User: The target is the RstB2 protein from Photobacterium leiognathi.

Target sequence: MRFVIFGASSSKGKAKNTGKDYEINTMLVGRSVREWQNDNGKCIGYGQQTTEIQFNPSEALIKKLEDTAFPIIGELITELNPENPQENIVTDFKVCWSIWDANPENNKK

Starting antibody Fv, numbered sequentially along each chain: VH: QVQLVQSGAEVKKPGSSVKVSCKASGYTFDSYAINWVRQAPGQGLEWMGEINPSKDRTYYNEKFKAKATITADKSTSTAYMELSSLRSEDTAVYYCAREDNKGFDPLDYWGQGTTVTVSS VL: DIQMTQSPSSLSASVGDRVTITCRASQDFITELNWYQQKPGKAPKLLIYYVLLRASGVPSRFSGSGSGTDFTFTISSLQPEDIATYFCQQRNSNKLTFGGGTKVEIK

The two are predicted to dock like this:
């Protein structure tokens, strides 16, 4: 299955306490809603909730993010982070369609 | 270093019960769910249920609701699974596994397994 | 409930070969799919989660992909230490279902 991709954010700044530069780049992707139950109640889940995966903020990827009408159904392209090879990072994505598509051409029966 | 150490092998007669333990170390026990998975001889893996120790919440595979009871003791960082009314088809290796809590919830660390053999 | 059909049940390959294992789900919209390695007499070990993400310390020769109900696990260059049974596992909320496993051997 293709992924539900809700959007992304890119945050940059200096940490108040240390003055160190920071950059946080996350994509919001779908996962199943987690349920729970205990003596006092329960949670029944429907549909999807969001979770996060980091992305590499290349000029090309930022441009694609700016030009994409989220939410979408899409494919993710990942690799290991060159600066931390034990971390996964999104380097590109493919738009399969957007919820804003007025007339999906591929609606064949 | 994250470790899950399970109790030793058990040989039981049909109709009896068994309680398998899973002692966790190297992490904050209350912060991670524990799942139980069985593997019958020569077979694949089958999920039995989970427990969240911080809230003592359990969720069972419907197939095992009447067979298994999953508990945890936060003071000893130990999860337990008790199997009742044992039958020969309950012969399997039983694993405990920790559920990672970083947004995707895979089973990231596993115990060594406990072999339960049910024979007359 | 969601069933996972894994194929092949076993395979033999040479060191350096590309190995591909598939899992098929009985329902669409499965995005939470994991892959585990189990060596004889040992517990499973997590390799891949969320279809394509590598667990920490897992060599880059292991990868996952998927679309729709079809999911693929690949070893790009089989090594002797990769002899094991491999399992897919899906999550739907709190419910987990495993594929039947694929035993990988060296010719």
């Amino acid at each position: 299955m293709r992924f539900v991709i809700f959007g992304a954010s890119s945050s940059k700044g200096k940490a108040k306490n240390t003055g160190k530069d920071y950059e946080i780049n996350t994509m919001l992707v779908g996962r199943s809603v987690r349920e729970w139950q205990n003596d006092n109640g329960k949670c029944i889940g429907y549909g999807q909730q969001t979770t996060e995966i980091q992305f590499n903020p290349s000029e090309a990827l930022i441009k694609k993010l700016e030009d994409t009408a989220f939410p979408i159904i899409g494919e993710l392209i990942t690799e290991l982070n060159p600066e931390n090879p034990q971390e996964n990072i999104v380097t590109d994505f493919k738009v399969c369609w957007s919820i804003w598509d007025a007339n999906p051409e591929n609606n064949k029966k | 270093q994250v470790q899950l150490v399970q109790s030793g092998a058990e040989v039981k007669k049909p109709g009896s019960s068994v309680k398998v333990s899973c002692k966790a170390s190297g992490y904050t026990f209350d912060s991670y769910a524990i799942n139980w998975v069985r593997q019958a001889p020569g077979q694949g893996l089958e999920w039995m249920g989970e427990i969240n120790p911080s809230k003592d919440r359990t969720y069972y595979n419907e197939k095992f609701k009447a067979k298994a009871t999953i508990t945890a003791d936060k003071s000893t960082s130990t999860a337990y699974m008790e199997l009742s009314s044992l039958r020969s088809e309950d012969t399997a290796v039983y694993y405990c596994a920790r559920e990672d809590n970083k947004g995707f919830d895979p089973l990231d660390y596993w115990g060594q397994g406990t072999t339960v053999t049910v024979s007359s | 409930d969601i069933q996972m059909t894994q194929s092949p049940s076993s395979l033999s390959a040479s060191v350096g070969d590309r190995v591909t294992i598939t899992c098929r789900a009985s329902q669409d919209f499965i995005t939470e799919l994991n892959w585990y390695q189990q060596k004889p007499g040992k517990a499973p070990k997590l390799l891949i989660y969320y279809v394509l993400l590598r667990a920490s310390g897992v060599p880059s020769r292991f990868s996952g992909s998927g679309s729709g109900t079809d999911f693929t696990f690949t070893i790009s260059s089989l090594q002797p230490e990769d002899i094991a049974t491999y399992f897919c596992q899906q999550r739907n909320s709190n419910k987990l279902t495993f594929g039947g496993g694929t035993k990988v051997e060296i010719k």

Advisor: Every structure and outcome here is a computed prediction, with no experimental confirmation.

User: Does VH T58I + VL R91E help or hurt?

Advisor: It hurts predicted binding. VL Arg91 sits near the like-charged target Arg31 and Arg34, whereas glutamate forms a salt bridge with the first. VH Ile58 gains a backbone hydrogen bond to target Gln37. These favorable-looking contacts don't explain the loss, and the start remains the working design.

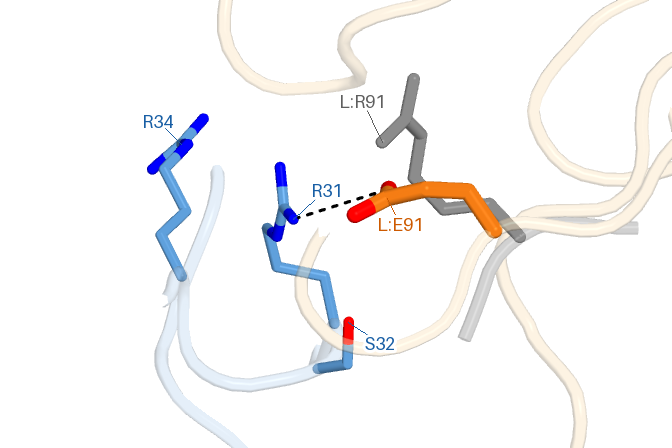
VL R91E, with the old side chain gray, the new one orange, and target Arg31, Ser32 and Arg34 blue. Only one of the repeated predictions is pictured each time, with dashes for its possible hydrogen bonds; the discussion ignores those that don't recur across predictions.

User: After VL F29Y + S93I, how well does the antibody bind?

Advisor: Less well, by prediction. VL Ser93 hydrogen-bonds to the backbone of target Val33 and Glu35. Isoleucine, lacking a hydroxyl, instead rests against target Arg34 and Glu35. That trade may be costly, though F29Y could contribute even without a lasting target contact.

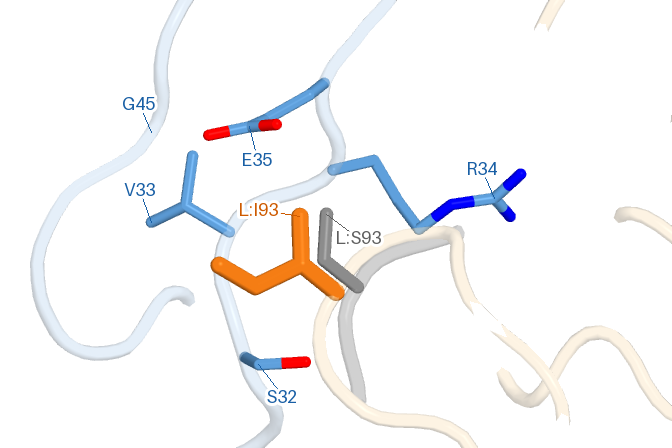
VL S93I beside target Ser32 through Glu35.

User: Does VH G103L do anything to binding at all?

Advisor: Yes, it is predicted to weaken it greatly. The backbone of VH Gly103 hydrogen-bonds to target Arg31 and Thr51. With leucine, the antibody cannot be placed reliably, suggesting that this close approach leaves little room for a side chain.

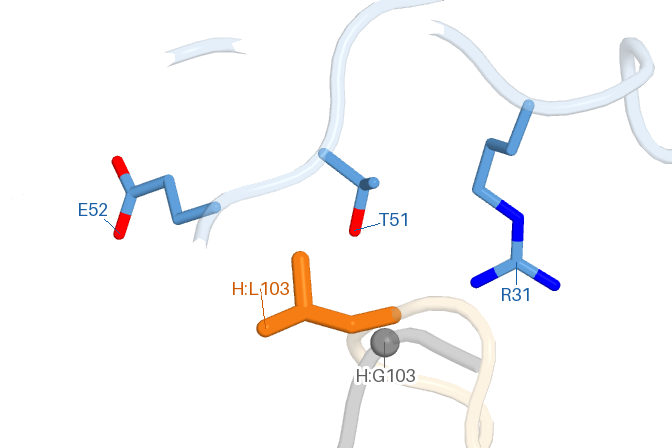
VH G103L with target Arg31, Thr51 and Glu52.

User: How would binding shift with VL T31G + L53N?

Advisor: It is expected to weaken. VL Thr31 lies against target Phe3, which glycine only grazes. VL Leu53 contacts target Ile53 and Asn88, while asparagine hydrogen-bonds to target Thr78. The antibody repositions, and VH Gly103 and Phe104 lose target Thr51. This design alone can't separate the two swaps.

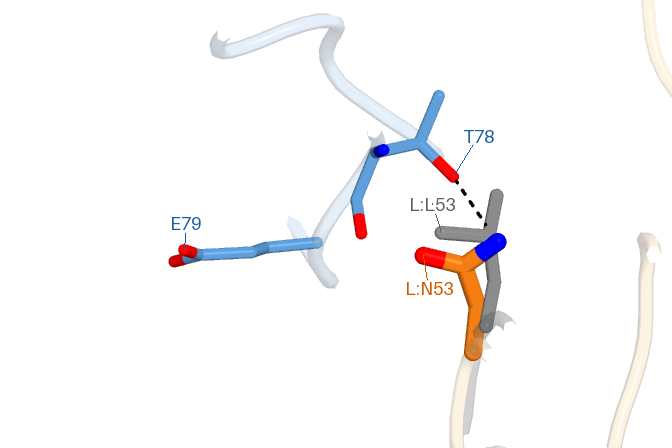
VL L53N near target Thr78 and Glu79, with the old binder overlaid on the new pose.

User: Would you keep VH Y59H + VL S93N or drop it?

Advisor: Either way; predicted binding hardly moves, so the working design stays. VH His59 loses the tyrosine's hydrogen bond to target Glu35. VL Asn93 keeps bonds to target Ser32 and the Val33 backbone, so its amide may partly replace serine's hydroxyl.

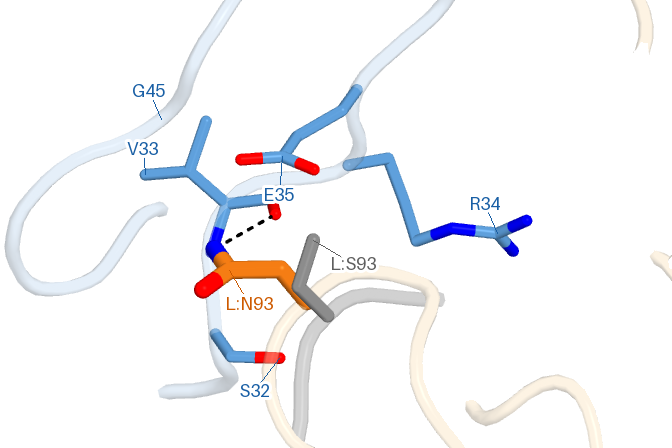
VL S93N beside target Ser32 through Glu35.

User: Does VL L53N alone help or hurt?

Advisor: It hurts badly in the prediction. Leucine's packing again gives way to hydrogen bonds with target Thr78, the antibody shifts, and VH loses target Thr51. The leucine may therefore help set the whole antibody's orientation. The earlier T31G apparently softens this loss, for unclear reasons.

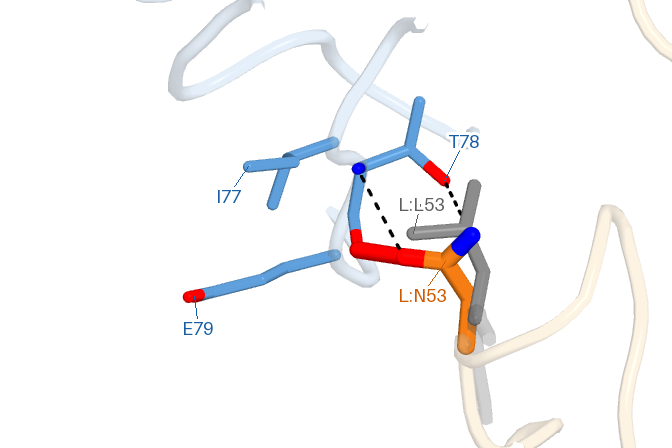
VL L53N near target Ile77, Thr78 and Glu79, with the old binder overlaid on the new pose.

User: How well does it bind after VH R57H + VL V51R?

Advisor: Far less well, the prediction says. VH His57 still touches target Trp36. VL Arg51 keeps valine's contact with target Phe3 and adds a hydrogen bond to the target Arg2 backbone. A positive charge may suit that aromatic spot poorly, but neither swap is isolated.

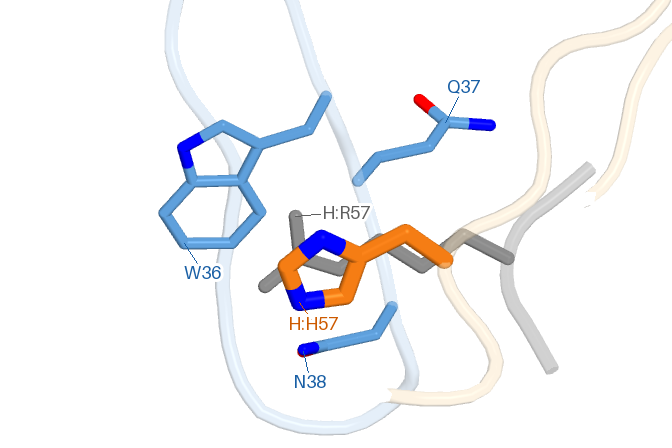
VH R57H with target Trp36, Gln37 and Asn38.

User: Does VL I30V + T31P affect binding at all?

Advisor: Yes, it strengthens predicted binding, and this becomes the working design. VL Ile30 only brushes target Met1, whereas valine settles against target Ser32. VL Pro31 keeps threonine's contact with target Phe3. Proline may stiffen the loop in a useful shape, though the credit belongs to the pair.

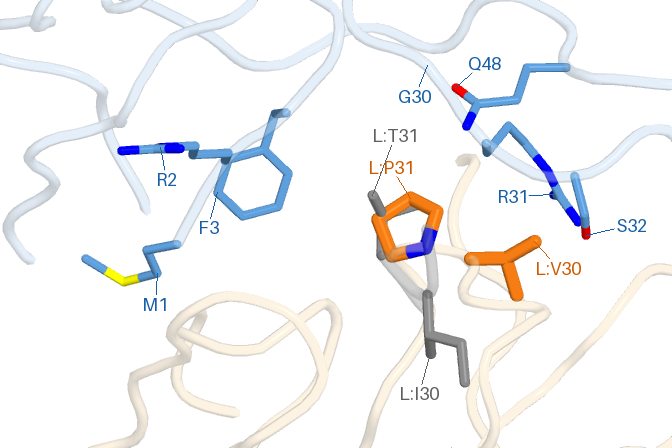
VL I30V + T31P with target residues including Met1, Phe3 and Ser32.

User: How would binding shift if it took on VL S93L?

Advisor: It is predicted to weaken. Leucine lies against target Val33, Glu35 and Gly45, but of serine's hydrogen bonds only the one to target Ser32 survives. Nonpolar packing seems not to repay the lost bonds.

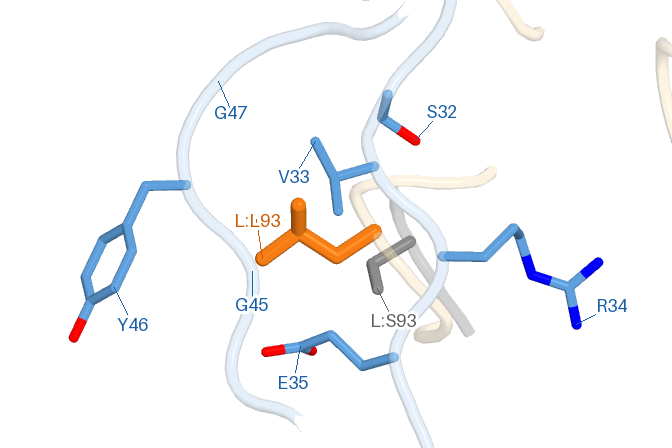
VL S93L with target Ser32 through Glu35 and Gly45 through Gly47.

User: Would you keep or drop VH R57N?

Advisor: Either way; computed binding is about the same, and the working design retains arginine. Asparagine still touches target Trp36, while contacting target Gln37 and hydrogen-bonding to target Asn38. A positive charge looks dispensable here.

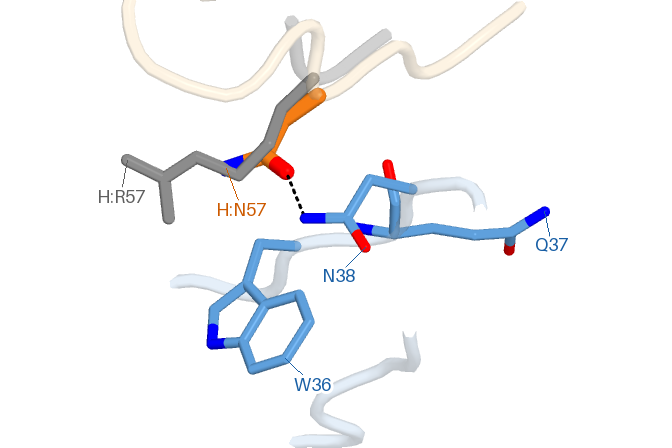
VH R57N with target Trp36, Gln37 and Asn38.

User: Does VH K55R + VL R91K help or hurt?

Advisor: It hurts modelled binding. VH Lys55 only skims target Asn38, and neither new residue holds a target contact. VL Arg91's apparent charge conflict disappears, but so do the salt bridges from VH Glu50 and Glu99 to target Arg34. Those losses may matter, whichever swap causes them.

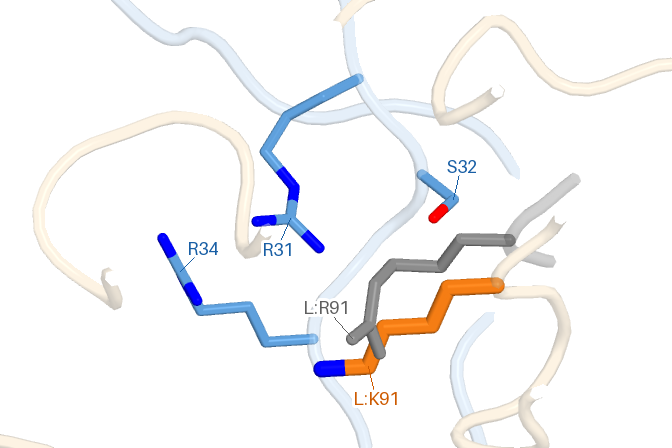
VL R91K with target Arg31, Ser32 and Arg34.

User: After VL E32D, how well does it bind?

Advisor: Less well than before, by prediction. Aspartate keeps the salt bridge to target Arg31 and the bond to the target Ser32 backbone, but loses glutamate's packing and side-chain hydrogen bond with that serine. The charge is unchanged, so shorter reach is the likely cause.

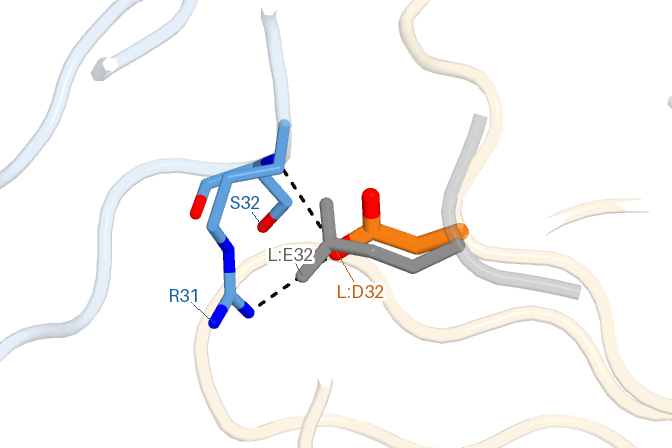
VL E32D with target Arg31 and Ser32.

User: Does VL S93Y do anything to binding?

Advisor: Yes, predicted binding strengthens, and the swap joins the working design. Of serine's hydrogen bonds, only the one to target Ser32 remains. However, tyrosine spreads across target Ser32, Val33, Glu35, Gly45 and Tyr46, and hydrogen-bonds to the target Gly47 backbone. Broad packing combined with a polar tip may be what leucine and isoleucine lack.

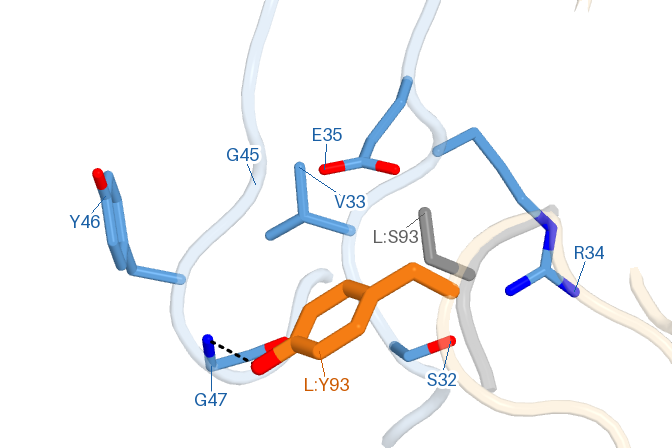
VL S93Y with target Ser32 through Glu35 and Gly45 through Gly47.

User: How would binding shift with VH F104W + VL Y50I?

Advisor: It is expected to weaken sharply. VH Trp104 keeps target Val29 and Thr51, but exchanges target Ile53 for Phe3 and Arg31. VL Ile50 keeps target Phe3, yet loses tyrosine's contact with target Val29 and its bond to the target Gly30 backbone. VL Val51 and Leu52 also leave target Phe3. Either swap could be disrupting this hydrophobic cluster.

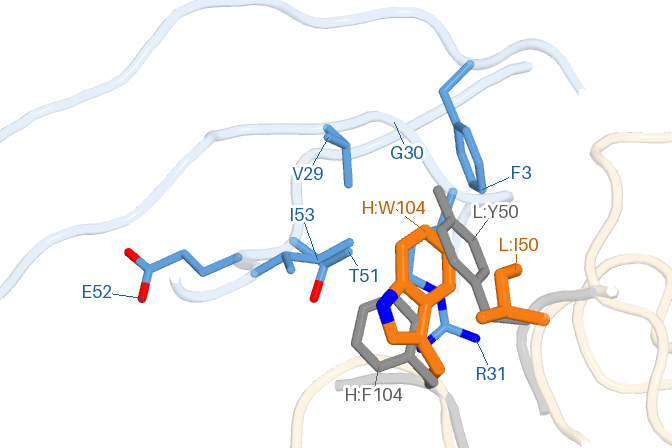
VH F104W + VL Y50I with target residues including Phe3, Val29, Gly30 and Thr51.

User: Would you keep or drop VL L53N on the current working design?

Advisor: Drop it; predicted binding suffers greatly. VL Leu53 here rests against target Thr78 and Asn88. Asparagine yields no trustworthy bound arrangement, consistent with leucine helping to seat the antibody.

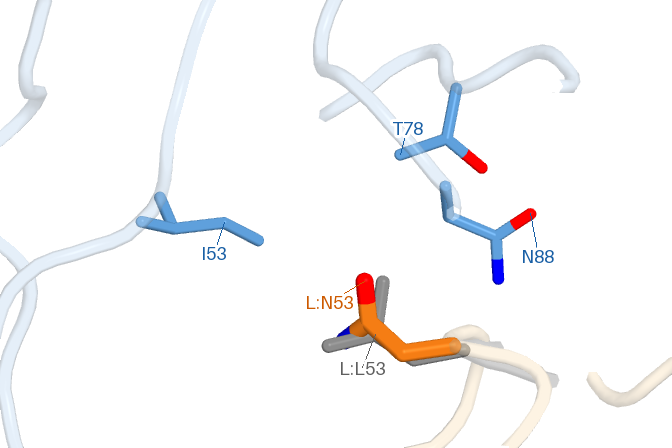
VL L53N with target Ile53, Thr78 and Asn88.

User: Which design is best overall?

Advisor: The one carrying VL I30V + T31P + S93Y. Its predicted binding is far better than the start's, and its interface is confidently modelled.

Final sequence: VH: QVQLVQSGAEVKKPGSSVKVSCKASGYTFDSYAINWVRQAPGQGLEWMGEINPSKDRTYYNEKFKAKATITADKSTSTAYMELSSLRSEDTAVYYCAREDNKGFDPLDYWGQGTTVTVSS VL: DIQMTQSPSSLSASVGDRVTITCRASQDFVPELNWYQQKPGKAPKLLIYYVLLRASGVPSRFSGSGSGTDFTFTISSLQPEDIATYFCQQRNYNKLTFGGGTKVEIK

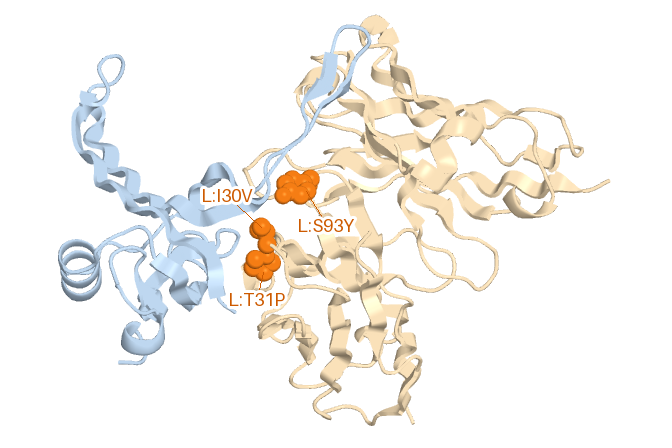
The final complex, with the target pale blue, the binder pale orange and the changed side chains as orange spheres.

User: What does this target want from a binder?

Advisor: The predictions favor hydrophobic cover over target Phe3, Val29 and Thr78, supplied by VL Pro31, Tyr50, Val51, Leu52 and Leu53 together with VH Phe104. VL Val30 is favored as a pair with Pro31. Target Arg31 and Arg34 are met by acidic side chains, VH Asp105 and VL Glu32, the latter preferring glutamate's length. At VL 93, tyrosine does best, offering both a broad ring and a hydrogen bond to the target backbone.

They disfavor bulk at VH Gly103, asparagine at VL 53, a shorter acid at VL 32 and purely aliphatic side chains at VL 93. VH 57 tolerates asparagine, while neither paired design that replaces VL Arg91 helps, so an apparent charge conflict is not by itself a reason to swap.